The starting design was a helical minibinder of 91 residues that lay against an acidic, mostly helical face of its target, a MafI family immunity protein from Hafnia. Every structure and binding outcome described here was computed, not measured.

Target sequence: MNIKYQEIENHLSSLLKALEQIFSSSEIAEVHEFIDYGEYGCALDTVMDIITDENKIINNYVLTKIINIYIIMDLDFDIARNKLSKYIIE

Starting design: SEEDEKRMRRHEKHIVEHSRDLPEEYRERGEEAYEEAREYLERGDAERAFYILRRALLRVRLAGARRAGQEEEAREYEQQIEVLEREYRSR

Modelled complex:
């Protein structure tokens, strides 16, 4: 496994752990499945879609983890900040 | 269930997004896969529905890797499809 992909996997796993009290077990399993298939972009997009579609409330700790993954994947992290801005408490 | 329907729509979105730069036949096959999976979900066979959708996504990703000349990634997707087929058939 590529070292870059291992780093992405580690950050996604850490994000999922932070989401265990927010996402249902079915939602966690859905994201984890994409990670297992090496579909890291789909895993991240699924986290974002679940938050916005299901009106999940997150904190700055979770937001920071998501931002870090966007940065590691060379994605535009302002997209995440803008999309999640109304779901953050503290 | 409602969660299954949401999960199906998310899989469809991923298939559509990754087939955008591929020949039209990949979008058509993705649409066919979604309709087939929906029929199985409506009959209560979520396991087969999601097997169909996962297979469709992997096939689109394999096609993309081949067109980009990414042979190692293409082999990884081929292996994932084989694993998926084996796991489903063992049930």
């Amino acid at each position: 496994m590529n070292i870059k992909y291992q780093e992405i996997e580690n950050h996604l796993s850490s994000l999922l752990k932070a989401l265990e009290q927010i996402f249902s077990s079915s939602e966690i399993a859905e994201v984890h499945e994409f990670i297992d298939y090496g579909e890291y972009g789909c895993a991240l997009d699924t986290v974002m879609d679940i938050i916005t579609d299901e009106n999940k409330i997150i904190n700055n700790y979770v937001l920071t983890k998501i931002i870090n993954i966007y940065i590691i994947m060379d994605l535009d992290f302002d997209i995440a900040r803008n999309k999640l801005s109304k779901y953050i408490i503290e | 269930s409602e969660e299954d329907e949401k999960r199906m729509r998310r899989h469809e979105k991923h298939i559509v997004e990754h087939s955008r730069d591929l020949p039209e036949e990949y979008r058509e096959r993705g649409e066919e896969a979604y309709e087939e999976a929906r029929e199985y979900l409506e009959r209560g066979d979520a396991e087969r529905a999601f097997y169909i959708l996962r297979r469709a996504l992997l096939r689109v990703r394999l096609a993309g890797a081949r067109r980009a000349g990414q042979e190692e990634e293409a082999r990884e997707y081929e292996q994932q499809i084989e694993v998926l087929e084996r796991e489903y058939r063992s049930r």

On the binder's first helix, K6, R7, R10 and K13 formed salt bridges with target E54, E33, E30 and D49, respectively, while H11 and H14 rested on target F34. On the third helix, R54 and R61 paired with target E33 and E39. On the fourth, Q80 lay against target Y37.

The first variant combined E12N, H14F and Q80Y, and predicted affinity rose. Binder F14 gave up the histidine's hydrogen bond to target T46 but kept its packing against F34 and C42 and added D45. Binder Y80 traded a hydrogen bond to the backbone of target Y37 for packing across both Y37 and G38. Position 12 made no lasting contact in either form, and binder E3 lost its hydrogen bond to target S26. Broader aromatic packing may have helped, though no single substitution could be credited. This variant became the running best.

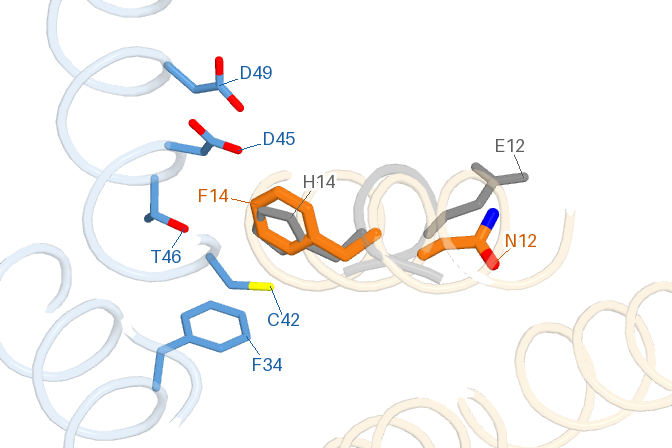
H14F and E12N with target F34, C42, D45, T46 and D49; old side chains are gray, new ones orange and target residues blue. The close-ups each come from a single predicted structure, whose polar contacts are dashed; some don't hold up in repeat predictions, and the text doesn't count them.

R10Y with E76Y was predicted to impair binding severely, and both were discarded. Binder R10 had paired with target E30 and leaned on I50, whereas binder E76 had no regular partner. The variant could not be placed reliably on the target, so the loss of the arginine's charge was only a plausible cause.

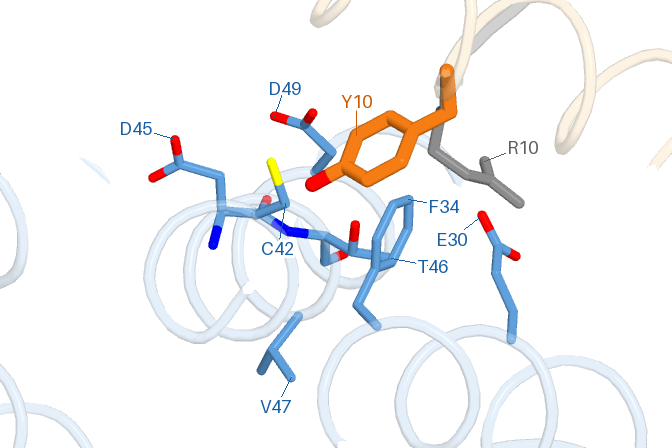
R10Y, superimposed on the earlier pose, with target residues including E30, F34 and T46.

E87D left predicted affinity about the same and was not kept. Both acids hydrogen-bonded to target Y37 from the fourth helix, suggesting that this contact tolerated a shorter side chain.

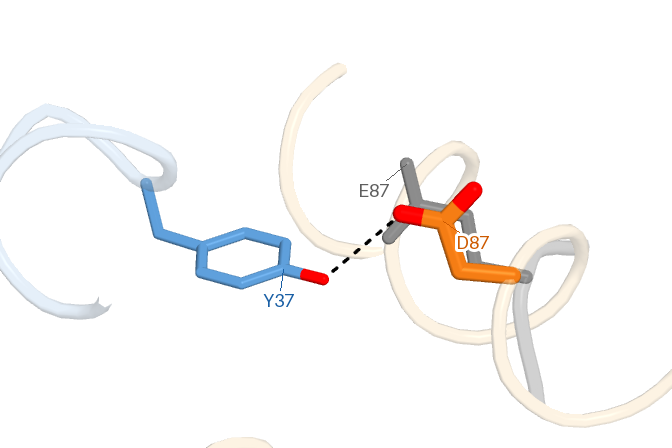
E87D with target Y37.

With F14Q, the model found binding about as likely as before, so F14 stayed. Glutamine retained only target C42 of the ring's three partners. Elsewhere, binder L57 met target F34 and binder E3 bonded to target S24, while binder R54 left target Y37. The new contacts may have offset the losses.

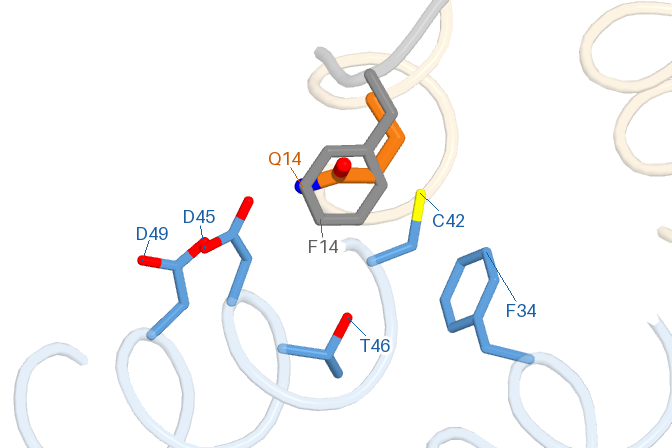
F14Q with target F34, C42, D45, T46 and D49.

V83K was predicted to stabilize the complex and entered the running best. Valine on the fourth helix had only grazed target Y37. Lysine lay against that ring and donated a hydrogen bond to the backbone of target D36. Its reach probably explained the gain, since lysine offers a hydrocarbon stem for packing and an amino tip for a carbonyl oxygen.

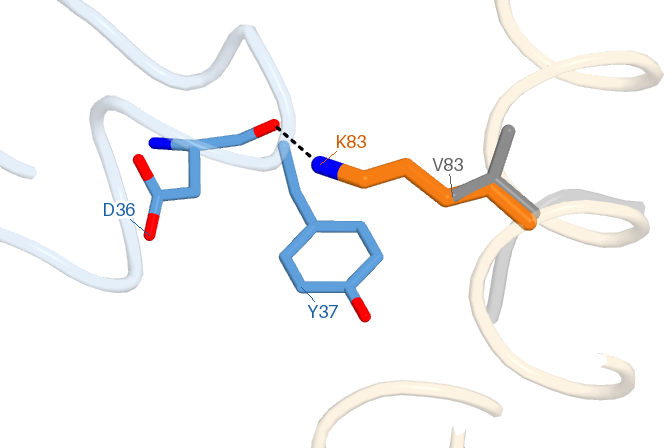
V83K with target D36 and Y37.

After R7Y, predicted affinity fell sharply, and the arginine was retained. Tyrosine still rested on target E30, but the salt bridge to target E33 became a hydrogen bond. Because the partners were unchanged, the result suggested that a neutral donor could not replace positive charge beside these glutamates.

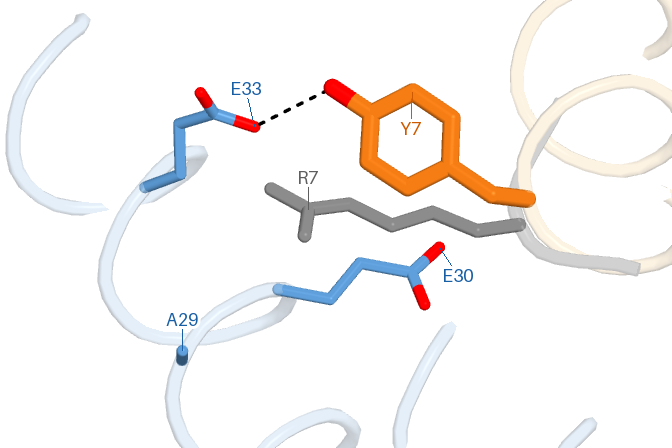
R7Y with target A29, E30 and E33.

F14S was predicted to destabilize the complex and was dropped. Where phenylalanine had covered target F34, C42 and D45, serine scarcely reached C42. Binder L57 picked up target F34, but serine was probably too short to supply the packing that glutamine had preserved.

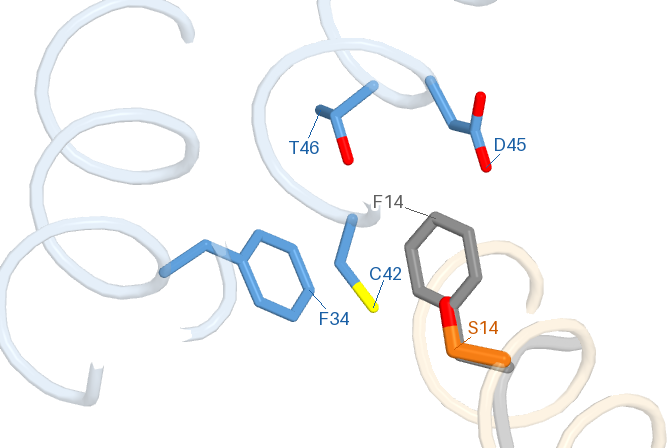
F14S with target F34, C42, D45 and T46.

Pairing E3D with F14L lowered predicted affinity, so neither was adopted. Binder position 3 remained at the fringe of the interface. Leucine kept target F34 and C42 but lost D45, and binder L57 again met target F34. Glutamine had been tolerated with less packing, so the contacts did not readily explain this decline.

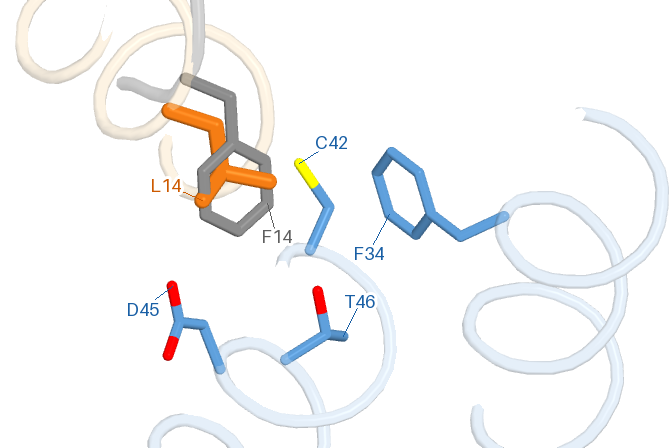
F14L with target F34, C42, D45 and T46.

R61D was predicted to improve binding and was carried forward. Locally the exchange looked unfavorable, because a salt bridge and packing with target E39 gave way to two neighboring negative charges. However, binder L57 and L58 settled against target F34 and E39, respectively, and binder E73 bonded to target Y5. Removing the bulky arginine may have let the third helix seat more snugly, outweighing the repulsion.

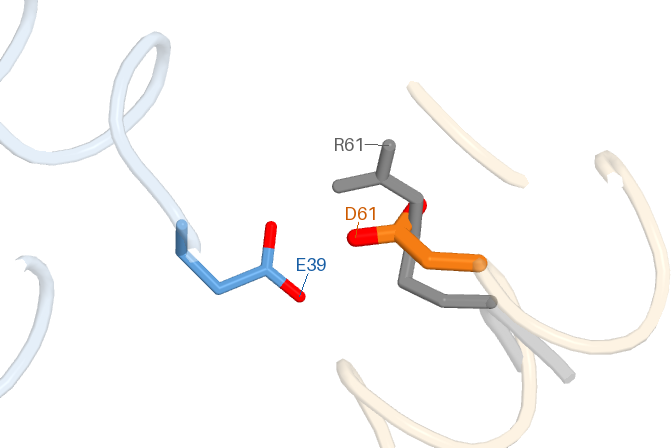
R61D with target E39.

E87D, tried on this new running best, made no appreciable difference to predicted binding and was set aside. The hydrogen bond to target Y37 survived, although binder L58 slipped off that ring and binder K83 lost its bond to the target D36 backbone.

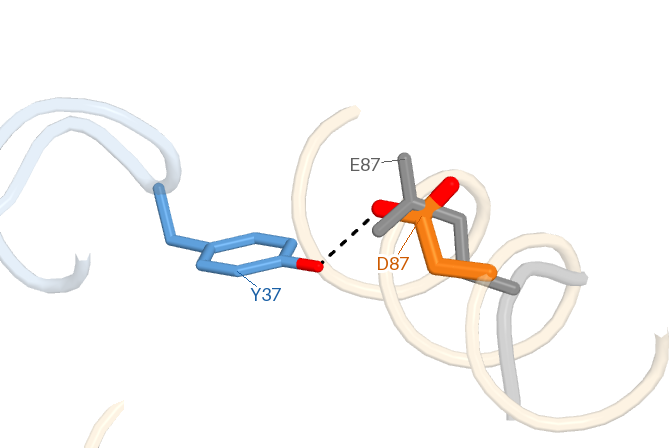
E87D beside target Y37.

Under Y80W, predicted affinity held steady, and Y80 remained. The larger ring added target D36 to the existing contacts with Y37 and G38, but binder L58 lost target Y37. Binder E76 also replaced E73 as the partner of target Y5. The extra bulk seemed merely to redistribute contacts.

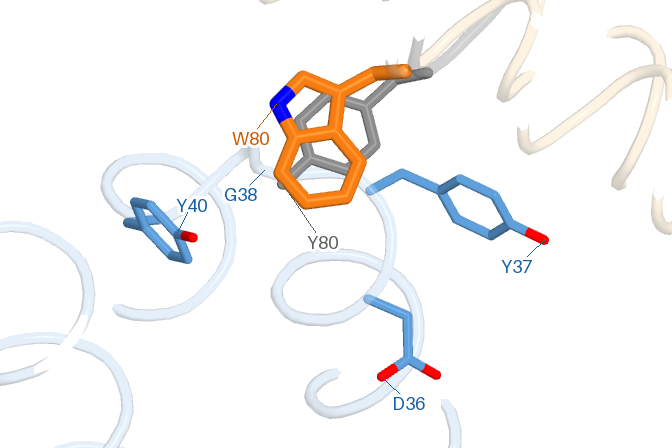
Y80W with target D36, Y37, G38 and Y40.

Y77R was predicted neither to stabilize nor to destabilize the complex and was not kept. Tyrosine had brushed the target loop at G38 and E39, whereas arginine bonded to the backbone of target Y37 and G38 and formed a salt bridge with E39. The contacts did not explain the lack of gain, though polar groups generally pay for new bonds by shedding water.

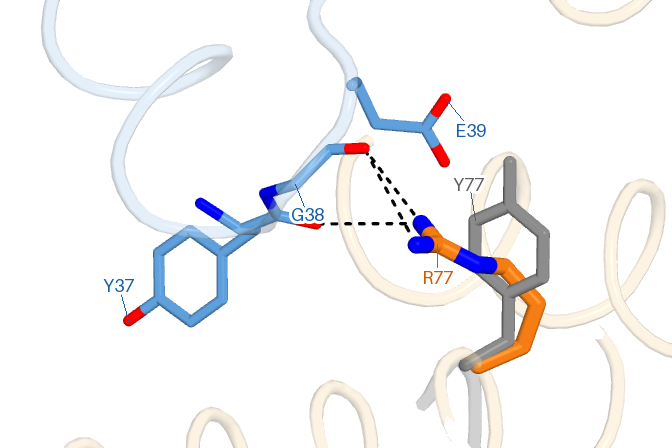
Y77R with target Y37, G38 and E39.

Combining E87D with S90A left predicted binding essentially unchanged, and the running best stood. Binder D87 again bonded to target Y37, with the same losses at binder L58 and K83 as before. Neither serine nor alanine at position 90 engaged the target consistently.

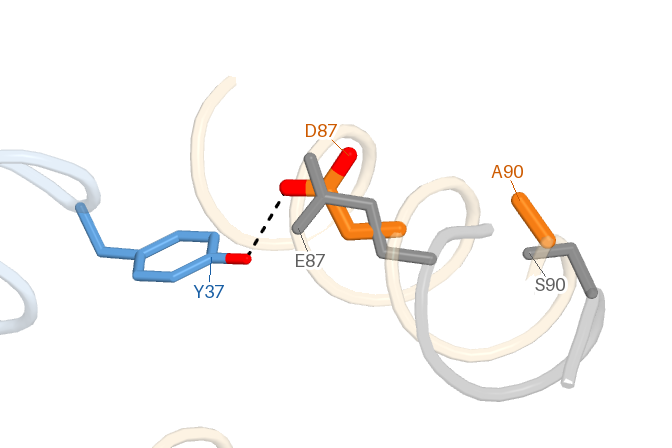
E87D and S90A with target Y37.

A variant carrying E3D, Y80D and E87K was about as likely to bind, by the model, and was not adopted. Binder positions 3 and 87 lost their hydrogen bonds to target S26 and Y37, and binder D80 kept target Y37 but released G38. Binder K6 and R10 shed some packing, while binder E72 met target N2. The lost contacts thus appeared dispensable, at least in this combination.

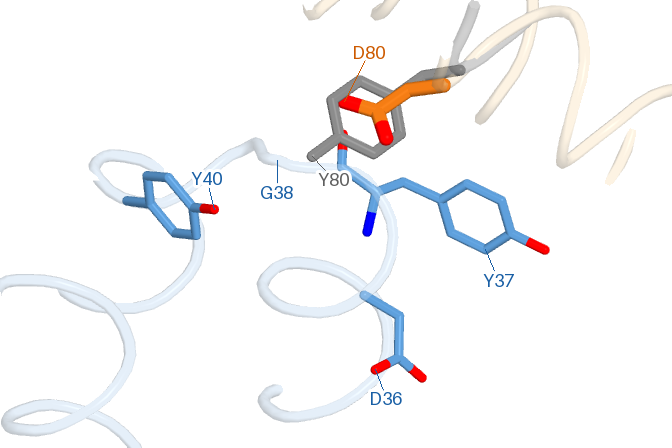
Y80D with target D36, Y37, G38 and Y40.

F14Q together with R54Q raised predicted affinity, and both joined the running best. Binder Q14 again kept only target C42, and binder Q54 stayed on target Y37 while giving up E33. Binder R10 gained a salt bridge to target E54, and binder L57 reached target C42. Against this, binder E17 approached the like-charged target D45, and binder E3, L58 and E73 lost contacts. Since F14Q alone had been neutral in an earlier design, the gain may have come from R54Q or from the pair resettling the interface.

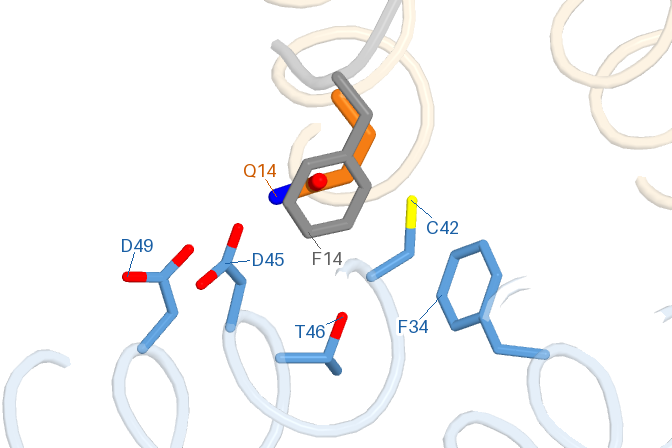
F14Q among target F34, C42, D45, T46 and D49.

R7Y, E72W and E76F made the design far less likely to bind, by the model, and were rejected. Binder R7 had engaged target E30 and E33, while binder E72 and E76 had lain near target M1. No dependable arrangement emerged for the variant. R7Y had been very damaging alone and could have accounted for the result, leaving the other two substitutions unresolved.

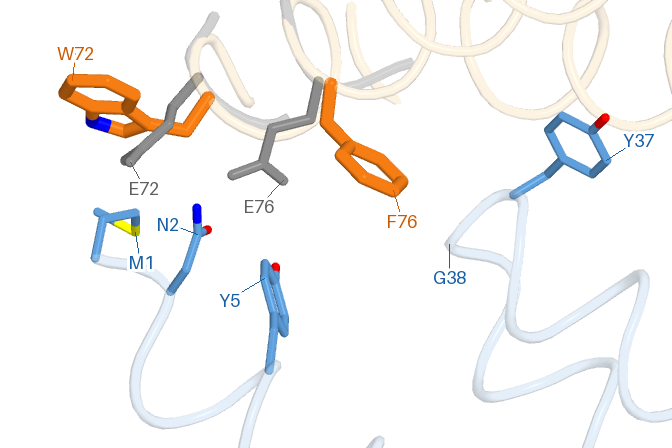
E76F and E72W, superimposed on the earlier pose, with target M1, N2, Y5, Y37 and G38.

With R10V and K83R, predicted affinity fell steeply, and neither was retained. Binder V10 touched target E30 and F34, but the salt bridges to E30 and E54 and the packing against I50 were gone. Binder E3 and K6 also lost contacts, although L58 regained target Y37. Because binder R83 reproduced the lysine's interactions, removal of R10 was the likelier cause.

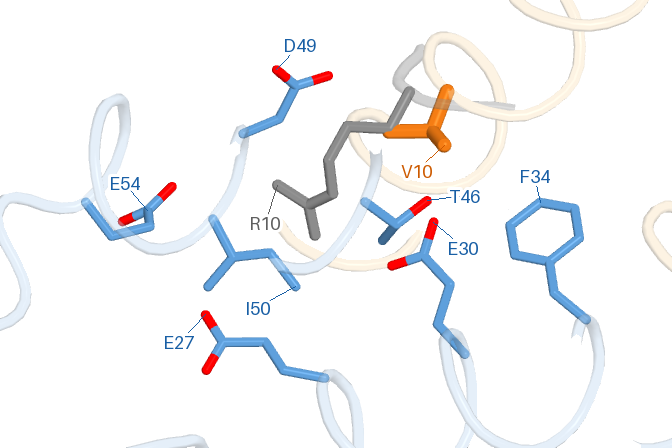
R10V with target residues including E30, F34, I50 and E54.

The combination of E3Q, F50L and D61N was predicted to impair binding and was discarded. Binder Q3 escaped repulsion from target E27 but lost the hydrogen bond to S24, and binder position 50 still only skimmed target E33. Binder N61 replaced repulsion from target E39 with a hydrogen bond, while binder Q54 left target Y37 to bond with E33. Relieving like charges was therefore no guarantee of improvement, and the contacts singled out no cause.

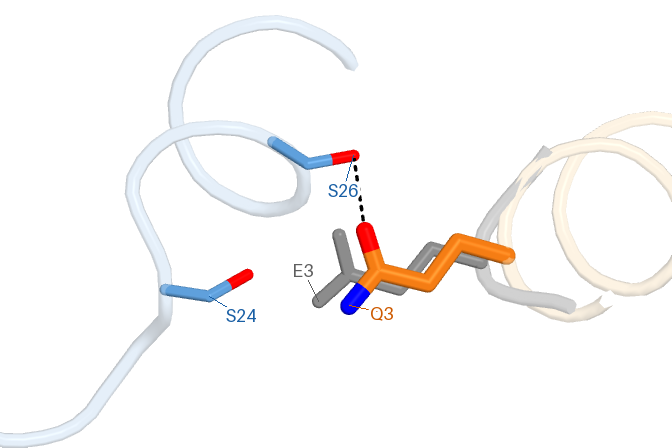
E3Q with target S24 and S26.

The best design overall differed from the start by E12N, H14Q, R54Q, R61D, Q80Y and V83K. By the model it was far more likely to bind than the starting design, and its interface was predicted with confidence.

Final design: SEEDEKRMRRHNKQIVEHSRDLPEEYRERGEEAYEEAREYLERGDAERAFYILQRALLRVDLAGARRAGQEEEAREYEQYIEKLEREYRSR

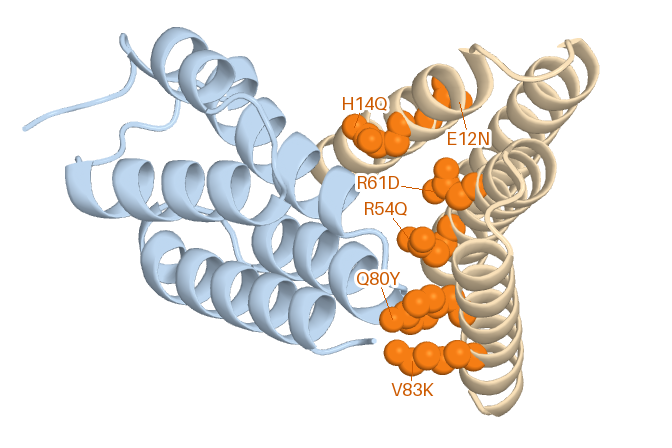
The whole final complex, with the target pale blue, the binder pale orange and the side chains that differ from the start as orange spheres.

The predictions favored, above all, long positive side chains on the binder's first helix: R7 facing target E33 and R10 between target E30 and E54, flanked by binder K6 and K13. Around target D36 and Y37, they favored a lysine at binder position 83 that could both pack and donate a hydrogen bond, while positions 80 and 87 were permissive. Binder position 14 accepted phenylalanine or glutamine against target C42. On the third helix, the predictions preferred D61 and, alongside Q14, Q54 to the original arginines, with binder L57 and L58 supplying hydrophobic packing. The changes to avoid were neutral replacements for binder R7 or R10, and serine or possibly leucine at position 14. Salt bridges to target E39 brought no predicted advantage, so even on this acidic surface the value of positive charge depended on where it sat.